Mutating a nanobody against ribosomal protein bL21

The starting design is a 125-residue nanobody modelled against the large ribosomal subunit protein bL21 of Ureaplasma parvum serovar 3. None of these binders has been made or assayed; all structures and outcomes are computed.

Target: MFAIFQTGGKQYKVQQGEKIYVEKLDLEVGSKISFDQVIMVEGSVGTPFVKNAVVNATVIKQGKQKKINIIKFKSKKHHLKRQGHRQPYTQLVIDSISVK

Starting binder: QVQLVESGGGLVQAGGSLRLSCAASGFTDSIDAMAWFRRAPGKEREFVAAIFLRQNVKYYADSVKGRFTISRDHAKNTVSLQMNSLRPEDTAVYYCAARRRRLGRLPKPSSYDYWGQGTRVTVSA

Predicted structure:
């Protein structure tokens, strides 16, 4: 059974036991969290969300993505500026998908 | 400048249900999370539940998980706590709290900038 849920403006298709990466949540590893903006559960489509559907997850890692280069420009004068940037993330494992 | 007003407290028998509400007003655009805490007689303030407002991510204390549900009505700028299967040990004054964007632990009271005055919940045996 799979579900599609929304968090932080992004959608995730998940099954129980799956590991996913989401925008950083300031929680300790081991924290158990819930998502209730479930767009679809196998066999049911929400309007906009499936009523009484919940995706439960556990935080398993806090980290940062690989470094990327960002180029910035300043007004009035063109300056090429190179910066390193790593996007923080939270890795979750999907514990269960519940529909009542 | 954020004001929080709780409502929905009262007396209820064990096994019963109660729904608390927290209305937020003022300059709320900078609030990234809202939470419920409670203080039982003779005890320190205890974390109950929190919601990350933008991400709609919910986090619960172990003692209430499966029984309590935190939710948000964005249109009304209200956060609610549905409390089911209430027990006498849930008796406390319940406080709504809100924090601005910053790094900090969600269950720590010191992470929250704004507090309501509290609403009393009594669960009789």
């Amino acid at each position: 059974m799979f579900a599609i849920f929304q968090t932080g403006g992004k959608q995730y298709k998940v099954q129980q036991g799956e590991k996913i990466y989401v925008e950083k949540l300031d929680l300790e590893v081991g924290s158990k969290i819930s998502f209730d903006q479930v767009i679809m559960v196998e066999g049911s489509v929400g309007t906009p969300f499936v009523k009484n559907a919940v995706v439960n997850a556990t935080v398993i890692k806090q980290g940062k993505q690989k470094k990327i280069n960002i180029i910035k420009f300043k007004s009035k004068k063109h300056h090429l500026k190179r910066q390193g940037h790593r996007q923080p993330y939270t890795q979750l494992v999907i514990d269960s998908i519940s529909v009542k | 400048q954020v004001q929080l007003v709780e409502s929905g407290g009262g007396l209820v028998q064990a096994g019963g249900s109660l729904r608390l509400s927290c209305a937020a007003s003022g300059f709320t655009d900078s609030i990234d999370a809202m939470a419920w805490f409670r203080r039982a007689p003779g005890k320190e303030r205890e974390f109950v539940a929190a919601i990350f407002l933008r991400q709609n991510v919910k986090y619960y204390a172990d003692s209430v998980k499966g029984r309590f549900t935190i939710s948000r009505d964005h249109a009304k700028n209200t956060v609610s706590l549905q409390m089911n299967s209430l027990r006498p040990e849930d008796t406390a004054v319940y406080y709504c709290a809100a924090r601005r964007r910053r790094l900090g632990r969600l269950p720590k009271p010191s992470s929250y900038d704004y507090w309501g005055q509290g609403t009393r919940v009594t669960v009789s045996a």

The binder's CDR2 lies along a target strand, with Lys58 pairing backbone to backbone with target Ser34. Binder Phe52, Val57 and Tyr59 cover a hydrophobic patch formed by target Leu25, Leu27, Ile33 and Phe35. Around it, binder Arg54 forms a salt bridge with target Glu23, binder Gln55 hydrogen-bonds through its backbone to target Thr7, and binder Asn56 and Lys58 engage target Asp36. From CDR3, Arg105 pairs with target Glu28 and Leu106 rests against target Leu27.

Each candidate is made from, and compared with, the parent sequence, meaning the best design so far.

1. Problem: What would you expect if R54S/Q55Y were applied to the binder? Solution: Expect much weaker binding. The model cannot place this candidate reliably. Serine lacks the charge and reach that let Arg54 pair with target Glu23, while tyrosine adds bulk beside target Leu25. Either could be responsible.

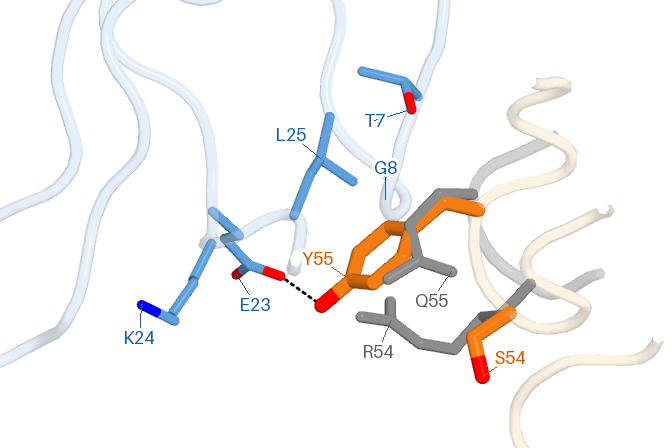
R54S/Q55Y near target Thr7, Glu23 and Leu25, with old side chains gray, new ones orange and target residues blue. Each close-up shows one of several predicted models, with close polar atoms joined by dashes; the text goes by what most predictions agree on, which may be fewer bonds.

2. Problem: State how K58S/R105L alters the interaction. Solution: The predicted interaction is enhanced, and this becomes the parent sequence. Ser58 gives up the salt bridge to target Asp36 but keeps the backbone pairing with target Ser34. Leu105 trades a salt bridge with target Glu28 for packing against target Leu27 and Glu28, plausibly extending the hydrophobic cover. Binder Arg54 and Leu106 also gain hydrogen bonds to the backbones of target Gly8 and Asp26, respectively. Neither mutation can be credited alone.

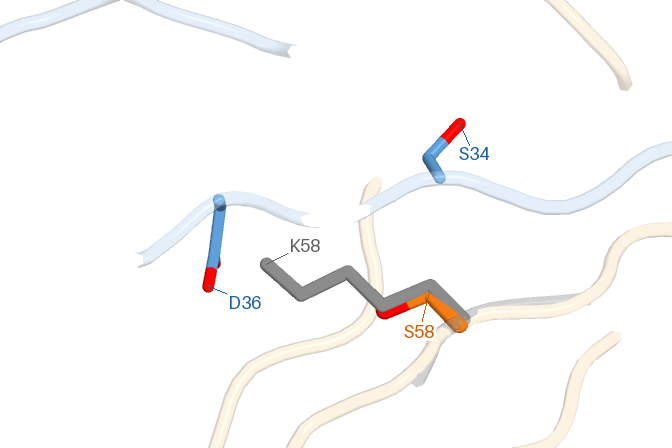
K58S beside target Ser34 and Asp36.

3. Problem: Should F52R/N56G be avoided? Solution: Yes, predicted binding drops sharply. Arg52 gains a salt bridge with target Asp26, but the phenyl ring's contact with target Leu25 and Leu27 disappears, and binder Gln55 also leaves Leu25. Gly56 bonds to target Asp36 backbone to backbone, replacing asparagine's hydrogen bond. Uncovering the leucines may cost more than the charge pair returns.

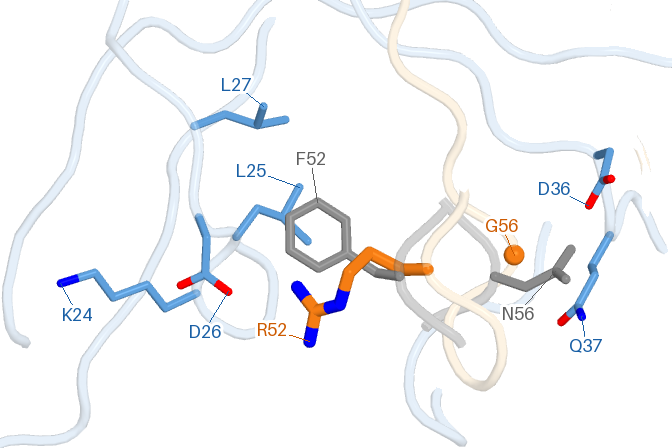
F52R/N56G with target Leu25, Asp26, Leu27 and Asp36.

4. Problem: Is Q55Y/R99Y an upgrade or a downgrade? Solution: A large predicted downgrade, with no dependable binding mode. In the parent sequence, Arg99 forms a salt bridge with target Asp26, which neutral tyrosine cannot reproduce. Tyrosine at binder position 55 again accompanies a loss, though its share is unknown.

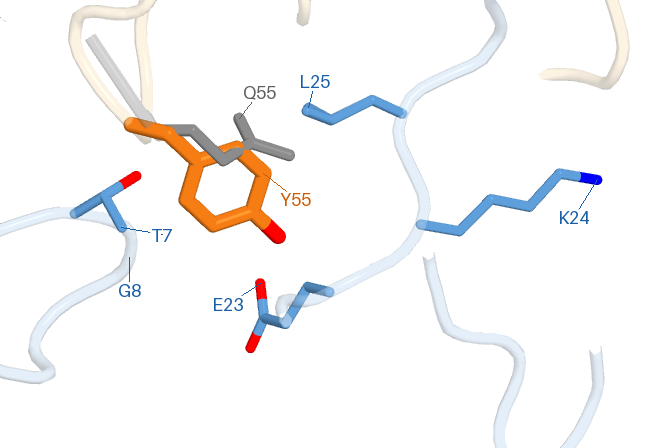
Q55Y overlaid on the parent's pose, near target Thr7, Glu23 and Leu25.

5. Problem: What would you expect from R54P/Q55L/Y59P? Solution: Expect far weaker binding. No convincing complex emerges. The mutations remove the charge facing target Glu23 and the aromatic ring lying across target Leu27 and Ser31 to Ile33. Proline also restricts the backbone and lacks an amide hydrogen, so it may distort CDR2.

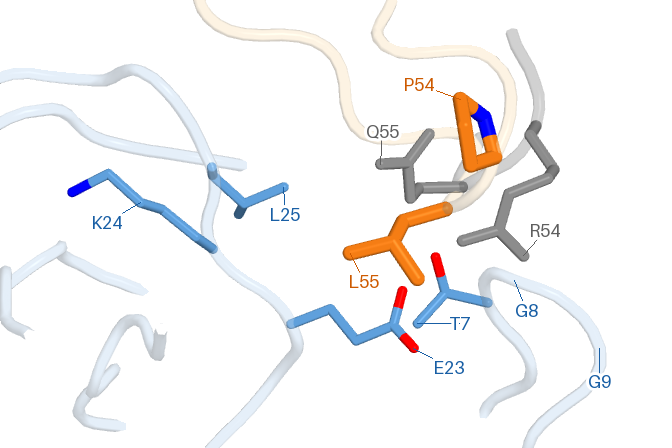
R54P/Q55L near target Thr7, Gly8, Glu23 and Leu25.

6. Problem: State how V57Y/S58T/L105R alters the interaction. Solution: The predicted interaction is greatly diminished, and the binder's placement becomes uncertain. Val57 sits among target Leu25, Ile33 and Phe35, where tyrosine may be too large. Thr58 adds a branch beside the backbone pairing, and Arg105 removes the leucine touching target Leu27, so the cause is not isolated.

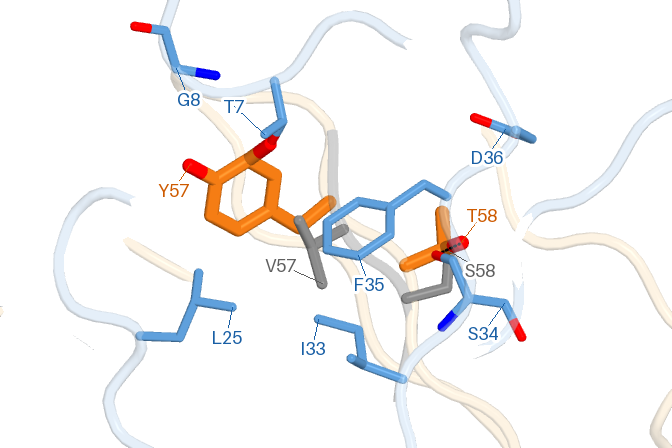
V57Y/S58T with target Leu25, Ile33, Ser34 and Phe35.

7. Problem: Should R54H/L106H be avoided? Solution: Yes, computed binding falls steeply. His54, shorter than arginine and mostly neutral, only grazes target Gly8, losing the hydrogen bond there and the salt bridge to target Glu23. His106 keeps neither leucine's contact with target Leu27 nor its backbone bond to target Asp26. Both loops appear to lose an anchor.

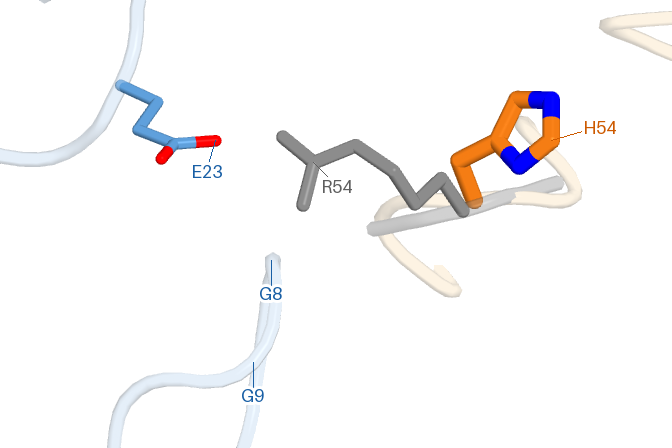
R54H near target Gly8, Gly9 and Glu23.

8. Problem: Is R54Q/G104I/L105H an upgrade or a downgrade? Solution: A severe downgrade in the model, which finds no reliable fit. Gln54 cannot form a salt bridge with target Glu23. Ile104 adds bulk where glycine skims target Asp26, and His105 puts a polar ring where leucine meets target Leu27. Any of these could contribute.

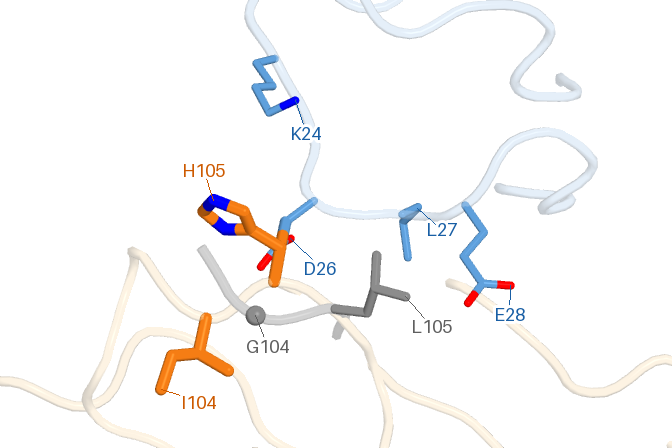
G104I/L105H beside target Asp26, Leu27 and Glu28.

9. Problem: What would you expect if the binder carried Q55F/R99H/L106Y? Solution: Expect much weaker binding, with no trustworthy pose to inspect. His99 probably forfeits the salt bridge to target Asp26, while the rings of Phe55 and Tyr106 may fit poorly against target Leu25 and Leu27.

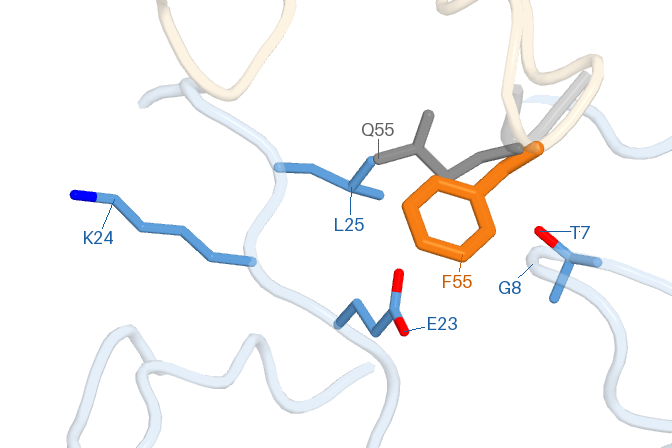
Q55F overlaid on the parent's pose, near target Thr7, Glu23 and Leu25.

10. Problem: State how N56G/S58L/L103R alters the interaction. Solution: The predicted interaction is greatly enhanced, giving a new parent sequence. Gly56 bonds backbone to backbone with target Asp36. Leu58 keeps the pairing with target Ser34 and lays its side chain against that residue and Asp36. Binder position 103 makes no lasting contact before or after. A snugger strand pairing plausibly outweighs the contacts lost by binder Arg54, Gln55 and Tyr59 with target Gly8, Leu25 and Ile33, respectively. N56G also appears in candidate 3, which points suspicion there toward F52R.

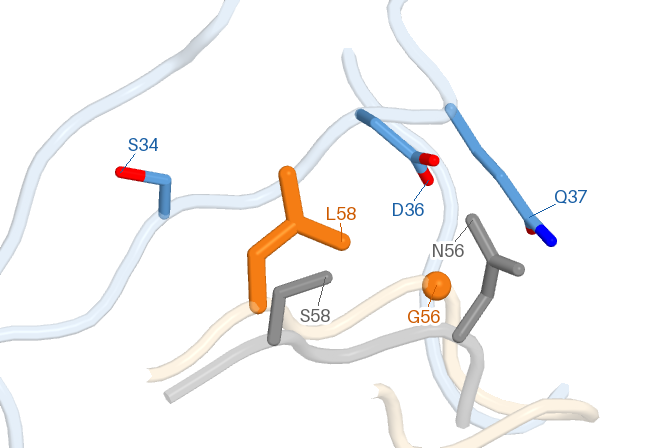
N56G/S58L along target Ser34, Asp36 and Gln37.

11. Problem: Should F52L/R100V be avoided? Solution: No, it boosts predicted binding, and both mutations join the parent sequence. Leu52 only brushes target Leu25, whereas phenylalanine lies against both that leucine and target Leu27. Neither arginine nor valine at binder position 100 holds a stable contact. The contacts do not explain this gain.

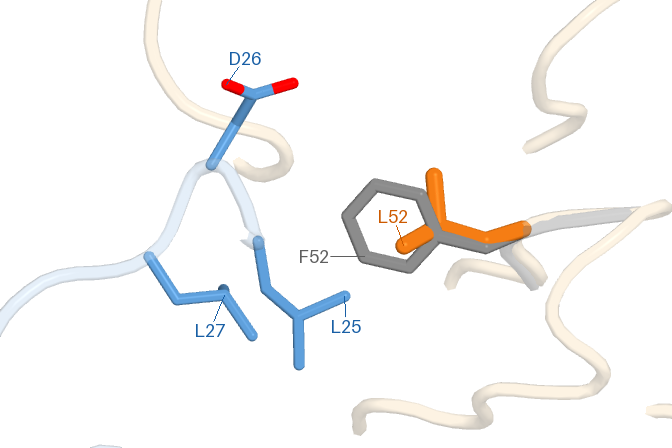
F52L near target Leu25, Asp26 and Leu27.

12. Problem: Is L52R/L58G an upgrade or a downgrade? Solution: A large predicted downgrade, leaving the complex poorly defined. Arg52 again brings a charge to the edge of the hydrophobic patch. Gly58 removes the side chain covering target Ser34 and Asp36, and may loosen the paired strand.

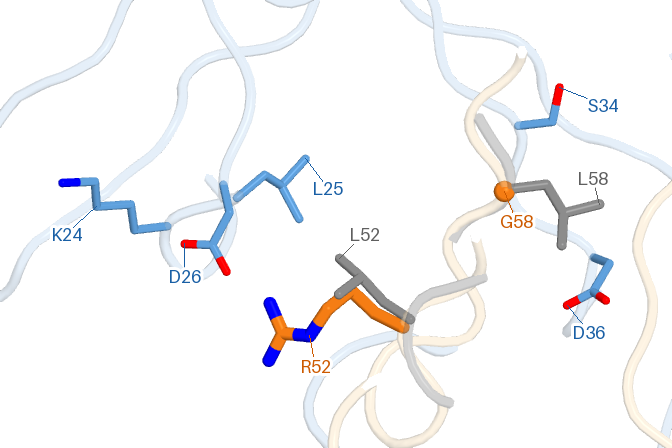
L52R/L58G with target Leu25, Asp26, Ser34 and Asp36.

13. Problem: What would you expect from V57T/R99F/R102Y? Solution: Expect far weaker binding; the model settles on no credible arrangement. In the parent sequence, Arg99 and Arg102 both pair with target Asp26, and Arg102 also bonds to the backbone of target Lys24. Aromatic replacements erase those charges. Thr57 keeps valine's shape but introduces a hydroxyl, probably unwelcome in the hydrophobic patch.

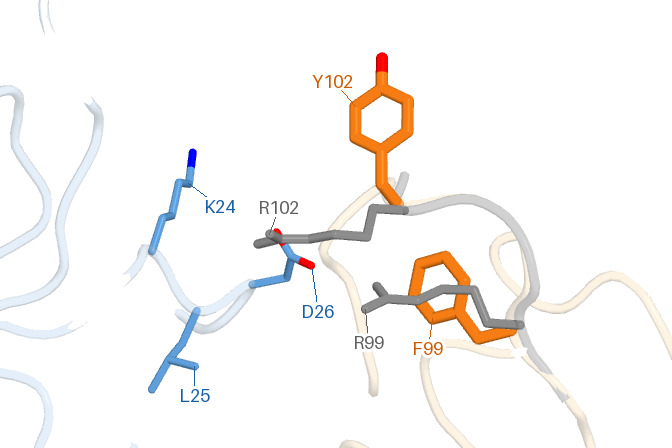
R99F/R102Y overlaid on the parent's pose, beside target Lys24, Leu25 and Asp26.

14. Problem: State how V57Y/R102K alters the interaction. Solution: The computed interaction is greatly diminished. Tyr57 keeps valine's partners and reaches target Thr7, and binder Leu106 gains contact with target Asp26. However, binder Gly56 loses its backbone bond to target Asp36, suggesting that the ring displaces the strand. Lys102, though still positive, holds neither target Asp26 nor Lys24, perhaps because it lacks arginine's reach and forked hydrogen-bonding group.

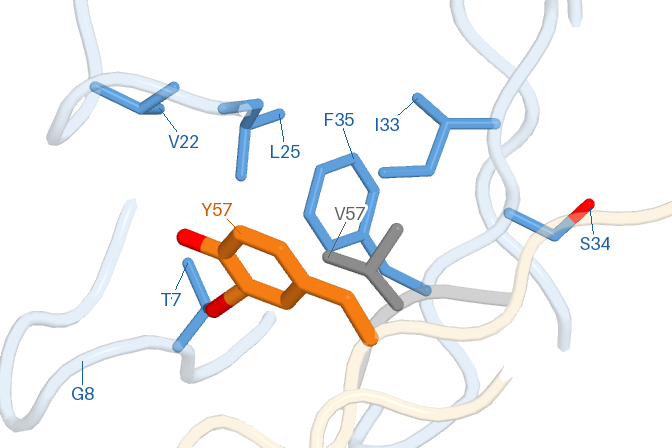
V57Y among target Thr7, Leu25, Ile33 and Phe35.

15. Problem: Should G56S/L58K be avoided? Solution: Yes, predicted binding drops heavily. Ser56 hydrogen-bonds to target Gln37 in place of glycine's backbone bond to target Asp36. Lys58 restores the salt bridge to that aspartate, and binder Tyr59 regains target Ile33, but these do not compensate. Backbone pairing and nonpolar packing seem more valuable here than an added charge pair.

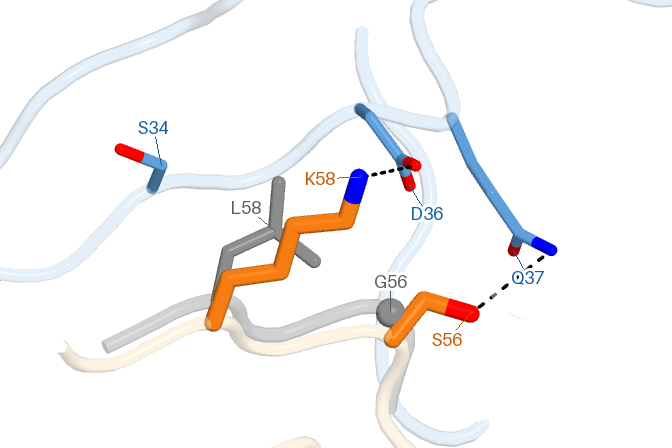
G56S/L58K along target Ser34, Asp36 and Gln37.

16. Problem: Is L52I/L58K an upgrade or a downgrade? Solution: A large predicted downgrade. Ile52, like leucine, scarcely meets target Leu25. Lys58 keeps the backbone bond to target Ser34 and pairs with target Asp36, but loses leucine's packing against the serine. Lysine is common to this loss and the previous one, making it the likelier cause, although branching at Ile52 could matter too.

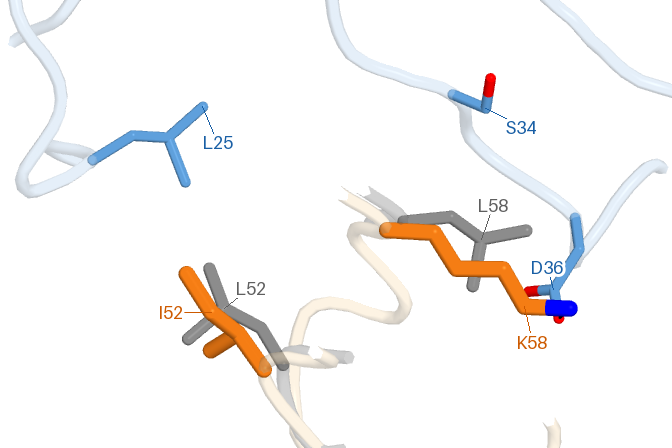
L52I/L58K with target Leu25, Ser34 and Asp36.

17. Problem: What would you expect if D29F/P109E were applied to the binder? Solution: Expect roughly unchanged binding. Neither position 29 in CDR1 nor position 109 in CDR3 engages the target consistently, before or after, which probably explains the tolerance. The parent sequence is retained.

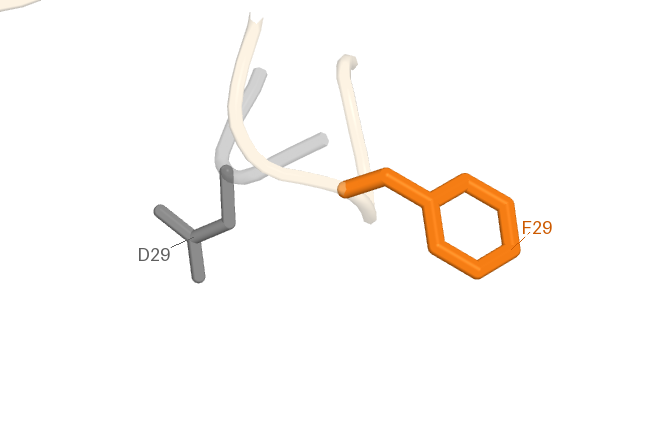
D29F on the binder, with no target residue close enough to draw.

18. Problem: State how Y59R/R99W/G104Y alters the interaction. Solution: The predicted interaction is sharply diminished. Arg59 retains target Leu27 but leaves target Ser31 and Lys32, and Trp99 loses the salt bridge to target Asp26. Tyr104 now leans on target Leu25 and Asp26, while binder Leu105 lets go of target Asp26 and Leu27. Binder Arg54 swaps its salt bridge with target Glu23 for a backbone bond to target Gln37. Such scattered changes suggest that the binder shifts.

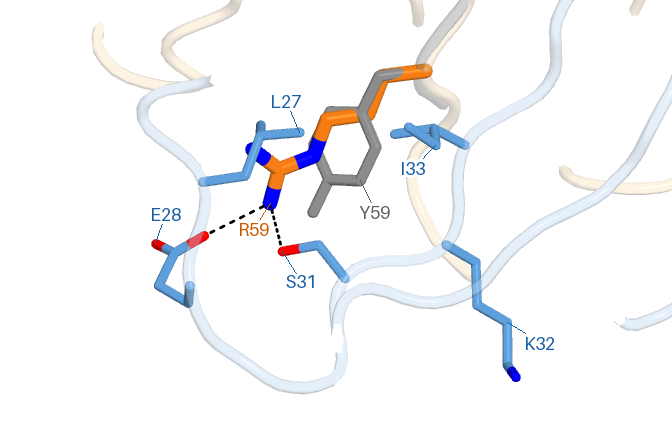
Y59R near target Leu27, Ser31, Lys32 and Ile33.

19. Problem: Should R54K/G56N be avoided? Solution: Yes, predicted binding drops, though less steeply than in the other losses. Lys54 keeps the charge but loses the salt bridge to target Glu23, only skimming target Gly8. Asn56 bonds to target Gln37 instead of the backbone of target Asp36. As at binder position 102, positive charge alone seems insufficient.

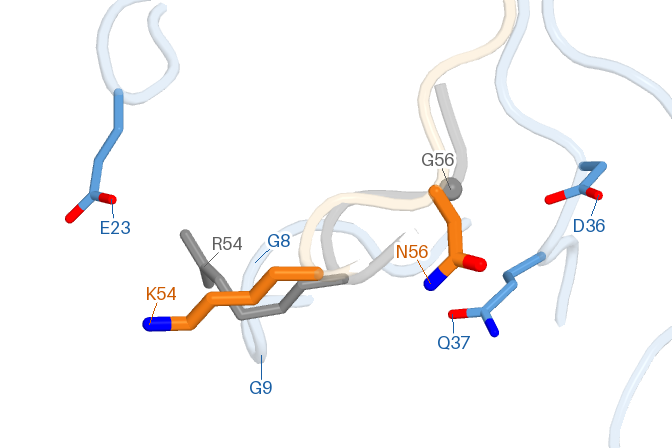
R54K/G56N with target Gly8, Glu23, Asp36 and Gln37.

The best design overall is candidate 11, which carries F52L/N56G/K58L/R100V/L103R/R105L relative to the start. It is predicted to bind far better than the starting design, and its interface is modelled with confidence.

Final binder: QVQLVESGGGLVQAGGSLRLSCAASGFTDSIDAMAWFRRAPGKEREFVAAILLRQGVLYYADSVKGRFTISRDHAKNTVSLQMNSLRPEDTAVYYCAARVRRRGLLPKPSSYDYWGQGTRVTVSA

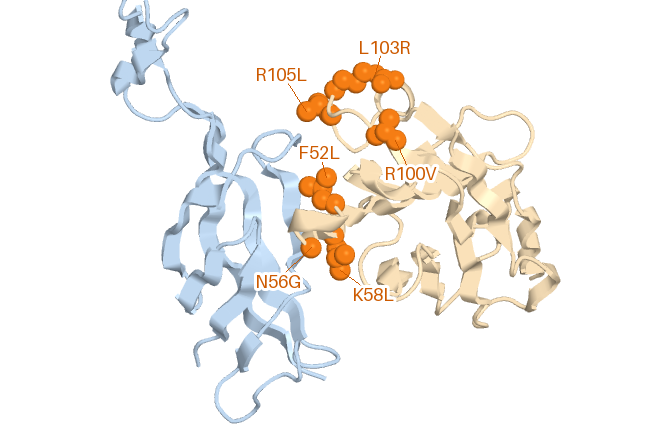
The final complex, with the target pale blue, the binder pale orange and side chains that differ from the start as orange spheres.

What this target wants must be inferred, since every candidate combines mutations. The predictions favor a CDR2 whose backbone pairs with target Ser34 and Asp36, with glycine at binder position 56 and leucine at 58. They favor compact, nonpolar Val57 against target Leu25, Ile33 and Phe35, with binder Tyr59, Leu105 and Leu106 around target Leu27. They also favor arginine at binder position 54 for target Glu23, and at 99 and 102 for target Asp26. Binder Gln55 supplies a backbone bond to target Thr7, and leucine suits binder position 52 despite little contact.

On the binder, the predictions argue against replacing those arginines, even with lysine, and against aromatic rings at 55, 57 or 106, bulk at 104, proline at 54 or 59, arginine at 52 and lysine at 58. The last two can form salt bridges yet appear in poorer candidates, so an extra charge pair seems a bad trade when it costs nonpolar packing.